# Tuning a minibinder against the enamine deaminase RidA

The target is the enamine deaminase RidA (YjgF/YER057c/UK114 family) from Steroidobacteraceae.

Target sequence: MPRTILSIALLTMTSAALAADSTWPKRIPAPHGEVILPTERDEKSYEQYRYATIRRVDDTLYLSGLIIGRAPDEGTDVAAFKVQARRGLERLRSRLEAAGAGFKDVVMINSFHVWQGPNFSGTRDEQFNAFEEVIGEFMKPPYPAWTAVGTTGLLSDGGIVEVQLIARVPGK

Starting binder: NIPSDEELAGMDVDELQDRMKELLEEARDKGDEELFAEVVIKFKKAFKDADDDDDEAIERFAKLRNDFLDDFFPQ

The predicted pose of the binder on its target:
Amino acid sequence: MPRTILSIALLTMTSAALAADSTWPKRIPAPHGEVILPTERDEKSYEQYRYATIRRVDDTLYLSGLIIGRAPDEGTDVAAFKVQARRGLERLRSRLEAAGAGFKDVVMINSFHVWQGPNFSGTRDEQFNAFEEVIGEFMKPPYPAWTAVGTTGLLSDGGIVEVQLIARVPGK
Amino acid sequence: NIPSDEELAGMDVDELQDRMKELLEEARDKGDEELFAEVVIKFKKAFKDADDDDDEAIERFAKLRNDFLDDFFPQ
Repeated sequence: MPRTILSIALLTMTSAALAADSTWPKRIPAPHGEVILPTERDEKSYEQYRYATIRRVDDTLYLSGLIIGRAPDEGTDVAAFKVQARRGLERLRSRLEAAGAGFKDVVMINSFHVWQGPNFSGTRDEQFNAFEEVIGEFMKPPYPAWTAVGTTGLLSDGGIVEVQLIARVPGK
Repeated sequence: NIPSDEELAGMDVDELQDRMKELLEEARDKGDEELFAEVVIKFKKAFKDADDDDDEAIERFAKLRNDFLDDFFPQ
């Protein structure tokens, strides 16, 4: 008898084998491109509210709007708004980076401004000038196209300016 | 349950950070914007009063607040 020992490979399934995927950004195939979800929060928003933080179509990146908002402990003057705007643009930078892009790849800005609400105490021109100044901290020539408009409100109680970007995939 | 001002005054910065985080997680899980606002305002004062290093304490407060700010702006 050449061998009488039965070797049983016991495959134990542990809880680690069923752990949810926690690697971000997540990418979901889509026609001519993909959905890019930079964080777990973006995945939850995608599933709950049916919008993608980033939708890539061929070489074009479409970013959902990001709301620049006032935290409960923050003021409403121009100095406070600049802090809030920088915080928002740093987040837009993180979203661009999750898609392998940066502000140099942005070709279009759409911005939606509320200056007559409870979260900002300056004038229209003061808010836009402050916002443009902060934009200049993040962007260098060549500059993107830009549409800026006023609105009566955003879909967040603390919202002041909503910013939507369109960018190109770098290096094609 | 938010601690009283007297209870907060008895906490060091590490205790303030831990307690604030617990309350912010509760506000997030419940979608409770009023709790979020009350916690942020009350703890800001406590962090400022906890004078280990004025810049360091306020920076720790702001970072913790900002980590939860997006949970209340779903865009």

Every structure and outcome here comes from comparing computed models, and none is measured.

## Step 1: N66G and P74Y

Binder Asn66, in helix 4, rests against target Arg87, while Pro74, in the binder's tail, grazes target Tyr51. Given N66G and P74Y, predicted binding drops, so the starting design remains the incumbent, the best so far.

Tyr74 reaches target Ile67, Ile68, Gly69 and Arg91, and hydrogen-bonds to the Gly69 backbone. Gly66 has no lasting contact, and binder Val40 leaves target Pro72. Glycine also tends to destabilize helices, so these costs may outweigh the new contacts.

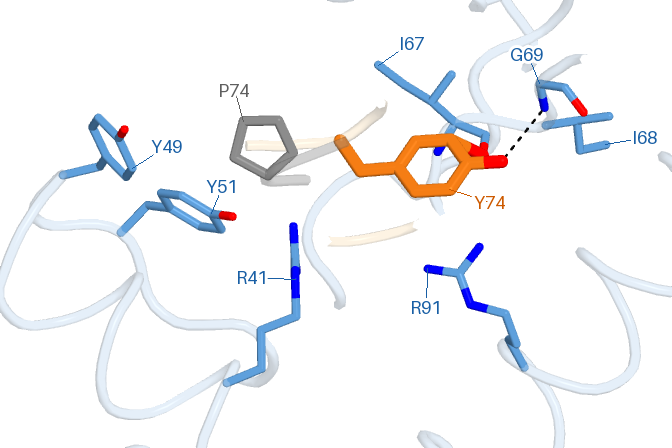
P74Y, with the old side chain in gray, the new one in orange, and target residues including Tyr51, Ile67 and Gly69 in blue. Throughout, dashed lines are the polar contacts of just the one model drawn; some don't hold up in repeat predictions, and the text doesn't count them.

## Step 2: P74I and Q75I

Binder Pro74 skims target Tyr51, and binder Gln75 lies against target Ile67. With both changed to isoleucine, the modelled hold is tighter, and this design becomes the incumbent.

Ile74 meets target Tyr49 and Tyr51, Ile75 joins it on Tyr51, and binder Phe73 takes over the Ile67 contact. Aromatic rings offer broad surfaces for nonpolar side chains to cover, which probably explains the pair's gain.

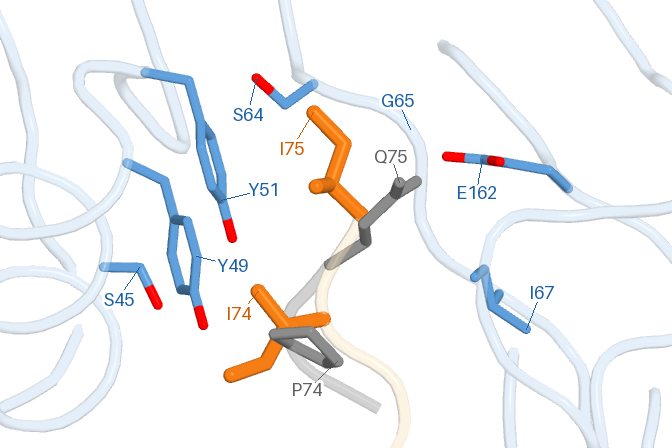
P74I and Q75I beside target Tyr49, Tyr51 and Ile67.

## Step 3: F36L and D71A

Binder Phe36, in helix 3, leans on target Pro72, and binder Asp71, in helix 4, forms a salt bridge with target Arg41. F36L and D71A reduce predicted binding, and the incumbent stays.

Neither new side chain keeps a stable contact, and binder Asp67 loses its backbone hydrogen bond to Arg41. Giving up a charge pair along with a nonpolar contact is the likely cost, though their shares cannot be separated.

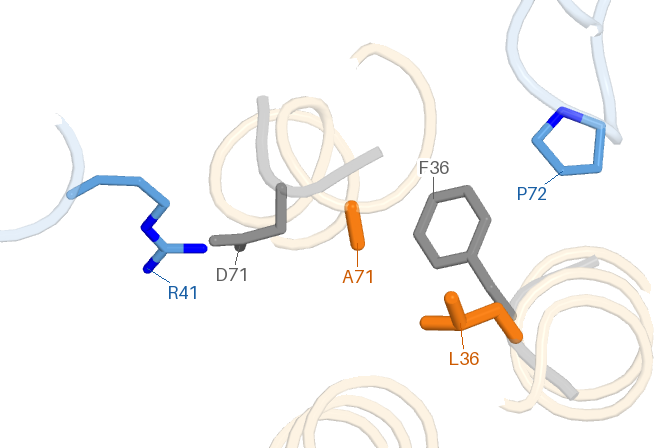
D71A and F36L with target Arg41 and Pro72.

## Step 4: F61N and F73L

Binder Phe61, in helix 4, touches target Asp73. In the tail, binder Phe73 covers target Ile67, Gly69, Ser156 and Gly158. F61N and F73L are expected to make the design bind worse, and the pair is set aside.

Leu73 keeps all those partners except Ser156. Asn61, however, hardly reaches target Asp73, which also loses its salt bridge to binder Lys44 and its packing against binder Arg65. The disruption around Asp73 seems the likelier cause.

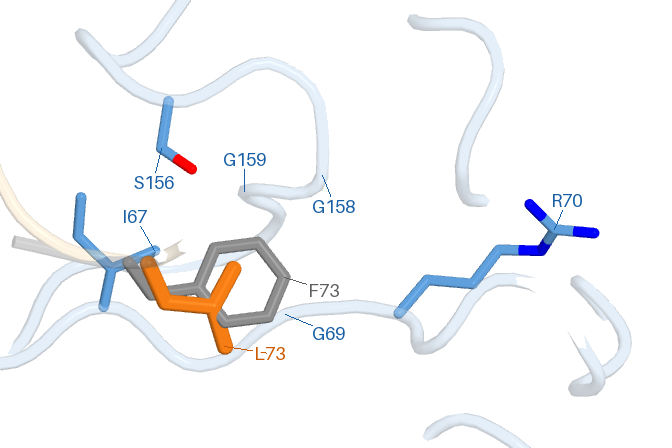
F73L among target Ile67, Gly69, Ser156 and Gly158.

## Step 5: N66G and I74P

Binder Asn66 contacts target Arg87, and binder Ile74 spans target Tyr49 and Tyr51. With N66G and I74P, computed binding falls sharply, leaving the incumbent in place.

Gly66 again lets go of Arg87. Pro74 still touches Tyr49 but trades packing against Tyr51 for a backbone hydrogen bond. A more flexible helix and poorer cover of the tyrosines may both contribute.

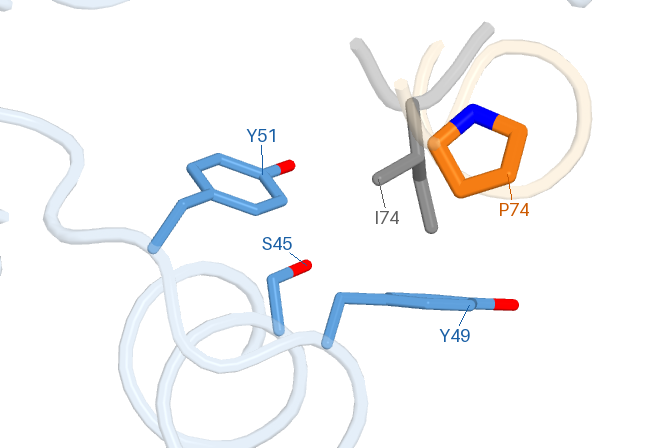
I74P next to target Ser45, Tyr49 and Tyr51.

## Step 6: D70E and F73L

Binder Asp70, in helix 4, touches target Arg41 and Arg91 but forms a salt bridge only with Arg91. Binder Phe73 sits on target Ile67, Gly69, Ser156 and Gly158. The predicted effect of D70E and F73L is a tighter hold, and both enter the incumbent.

Glu70, one carbon longer, bridges to both arginines, while Leu73 retains Ile67, Gly69 and Gly158. The extra reach is a plausible reason, although neither mutation is tested alone. Leucine's presence here also supports suspecting F61N in step 4.

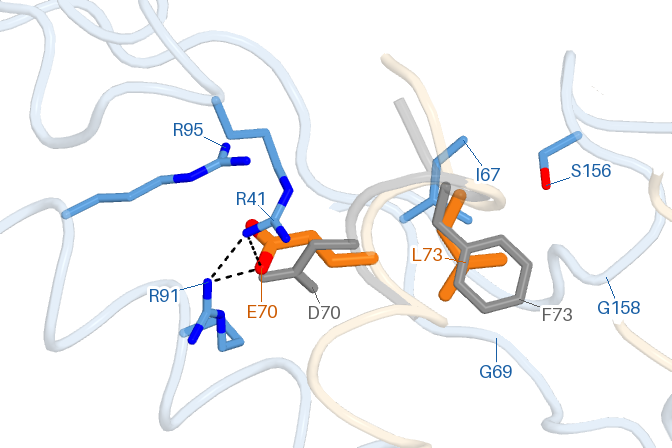
D70E and F73L with target Arg41, Arg91, Ile67 and Gly158.

## Step 7: F36Y and I75W

Binder Phe36 rests on target Pro72, and binder Ile75 on target Tyr51. F36Y and I75W do not appreciably alter predicted binding, so the incumbent stands.

Both contacts survive, and Trp75 also reaches target Leu155. These positions appear to tolerate bigger aromatic side chains, but the added contact brings the pair no clear gain.

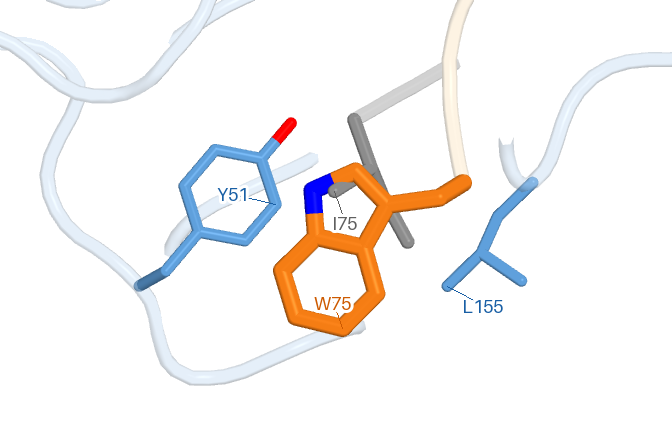
I75W near target Tyr51 and Leu155, with the old binder laid onto the new pose.

## Step 8: L73Y and I75Q

Binder Leu73 nestles against target Ile67, Gly69 and Gly158, while binder Ile75 covers target Tyr51. L73Y and I75Q make the design bind worse in the model, and neither is kept.

Tyr73 hydrogen-bonds to the backbone of target Arg70 but leaves Ile67 and Gly69. Gln75 makes only glancing contacts, and binder Ile74 slips off target Tyr49. The new polar interactions probably cannot repay the lost nonpolar packing.

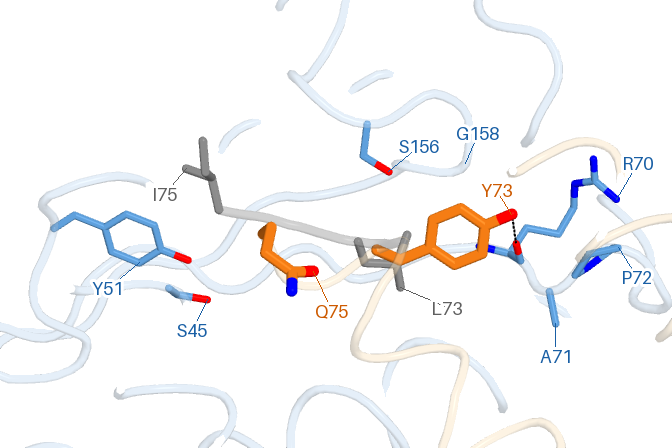
L73Y and I75Q with target Tyr51, Arg70 and Gly158.

## Step 9: A37W and F72N

Binder Ala37, in helix 3, touches target Pro72. Binder Phe72, in helix 4, hydrogen-bonds through its backbone to target Ser156. Given A37W and F72N, predicted binding drops steeply, and the incumbent is unchanged.

Both interactions persist, so the contacts do not explain the result. Tryptophan might crowd a tight space, or the phenylalanine might support the binder's own fold.

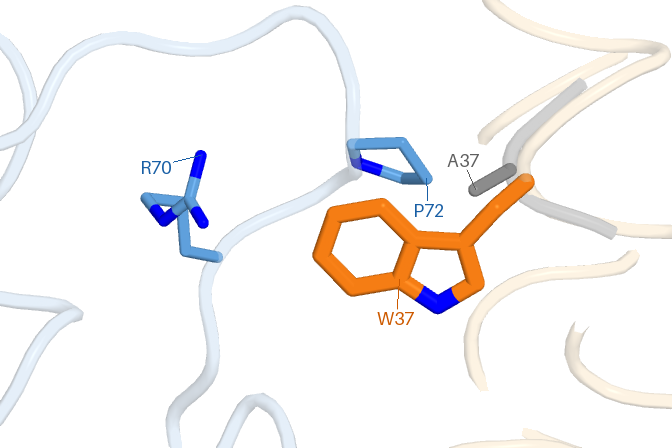
A37W beside target Arg70 and Pro72.

## Step 10: N66R and L69F

Along the binder's helix 4, Asn66 meets target Arg87 and Leu69 meets target Ala71. After N66R and L69F, the modelled hold is far looser, and the pair is discarded.

Phe69 spreads across target Gly69, Arg70 and Ala71, but binder Leu73 leaves target Gly158, and Arg66 finds no regular partner. Repulsion from Arg87 and displacement by the larger ring are both possible causes.

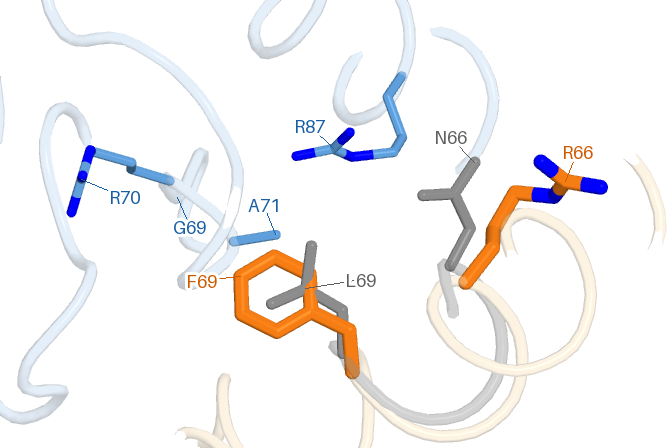
L69F and N66R with target Gly69, Arg70, Ala71 and Arg87.

## Step 11: G10K and E33T

Binder Gly10, in helix 1, has no consistent target contact. Binder Glu33, in helix 3, lies against the similarly charged target Asp157. G10K and E33T leave computed binding about the same, and the incumbent carries on.

Lys10 also stays out of contact, and Thr33 only brushes Asp157. Easing the repulsion may be offset by lost packing, including that of binder Ile74 on target Tyr49.

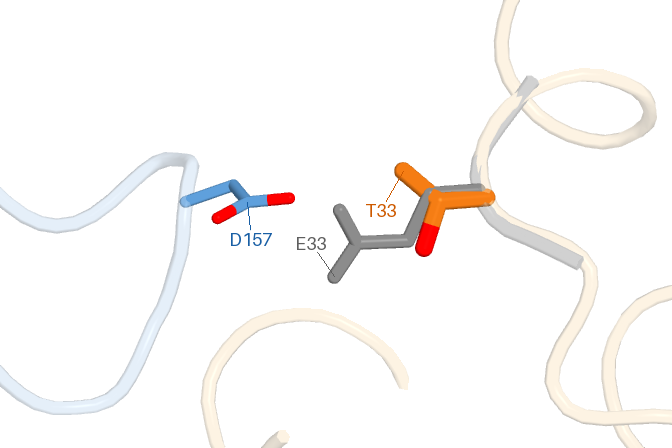
E33T next to target Asp157.

## Step 12: E33D and R65H

Binder Glu33 abuts target Asp157. Binder Arg65, in helix 4, touches target Ala71 and forms salt bridges with target Asp73 and Glu74, close to the target's positive Arg87. E33D and R65H are expected to make the design bind far worse, so neither is adopted.

The binder can no longer be placed reliably, leaving its new contacts unknown. Histidine is shorter than arginine and mostly neutral, so losing the salt bridges is a reasonable suspicion.

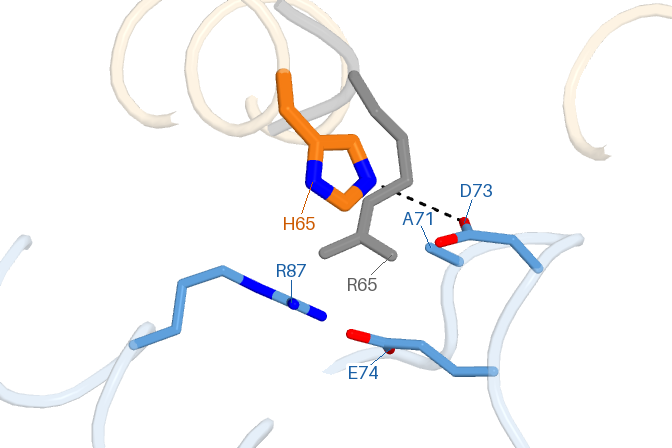
R65H with target Ala71, Asp73, Glu74 and Arg87.

## Step 13: I41L and F72Y

Binder Ile41, in helix 3, contacts target Asp73, and the backbone of binder Phe72 hydrogen-bonds to target Ser156. Given I41L and F72Y, predicted binding stays roughly level, and the incumbent is retained.

Leu41 keeps its contact, Tyr72 just skims Ser156, and binder Lys44 gains a hydrogen bond to the Asp73 backbone. Both mutations largely preserve side-chain size and character, which probably explains the tolerance.

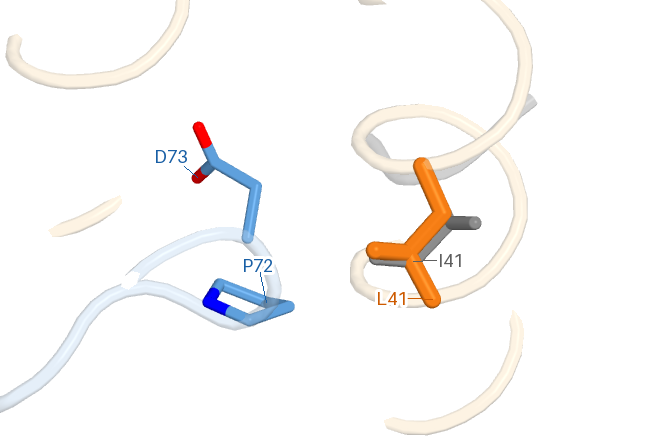
I41L beside target Pro72 and Asp73.

## Step 14: A37I and N66E

Binder Ala37 sits against target Pro72, and binder Asn66 against target Arg87. The computed effect of A37I and N66E is a looser hold, and the incumbent stays.

Ile37 still touches Pro72. Glu66 gains a salt bridge to Arg87 and a backbone hydrogen bond to target Arg91, but it also lies near the negative target Glu74. That repulsion, or extra bulk at position 37, may outweigh the gains.

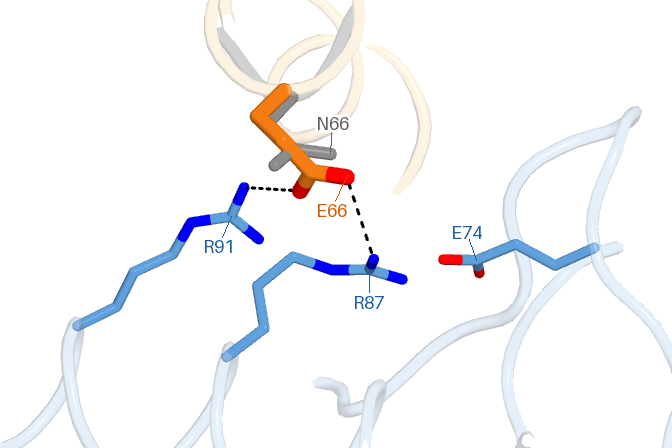
N66E among target Glu74, Arg87 and Arg91.

## Step 15: R65D and I75H

Binder Arg65 pairs with target Asp73 and Glu74, while binder Ile75 lies on target Tyr51. R65D and I75H greatly reduce predicted binding and are not kept.

The model gives no dependable arrangement of the complex. Aspartate would face two acidic residues, making repulsion a likely cause, though histidine in the tail may contribute.

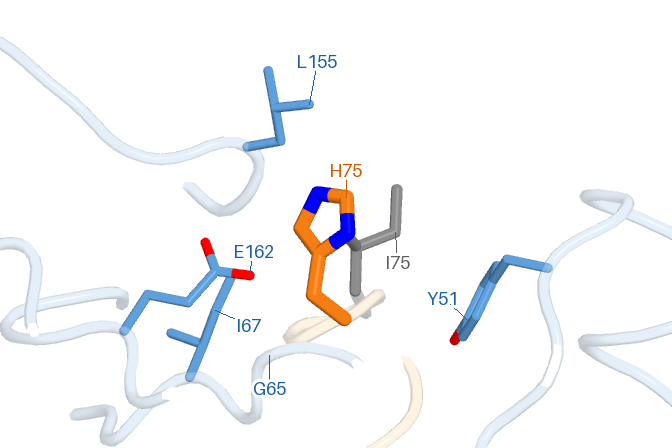
I75H near target Tyr51, Ile67 and Leu155.

## What this target wants from a binder

The best design is the incumbent from step 6, carrying D70E, F73L, P74I and Q75I. It is predicted to bind better than the start, with a confidently modelled interface.

Final binder: NIPSDEELAGMDVDELQDRMKELLEEARDKGDEELFAEVVIKFKKAFKDADDDDDEAIERFAKLRNDFLEDFLII

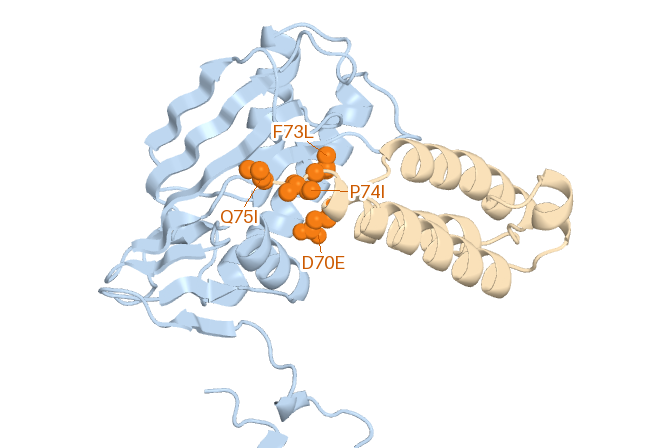
The final complex, with the target in pale blue, the binder in pale orange, and side chains that differ from the start as orange spheres.

Because mutations come in pairs, lessons about single positions are inferences. The predictions favor matched charges: binder Arg65 facing target Asp73 and Glu74, binder Lys44 facing Asp73, binder Glu70 spanning target Arg41 and Arg91, and binder Asp71 beside Arg41.

They also favor a nonpolar binder tail, with Leu73 on target Ile67, Gly69 and Gly158, Ile74 on target Tyr49, and Ile75 on target Tyr51. Binder Phe36, Ala37, Val40, Ile41 and Phe61 form a nonpolar cradle for the target loop at Pro72 and Asp73, and an aromatic ring seems preferable at binder position 72.

The predictions disfavor designs that replace binder Arg65 or Asn66, enlarge Ala37 or Leu69, remove the ring of Phe36 or Phe61, or make the tail more polar. New contacts appear to count for little when they cost these charge pairs or this packing.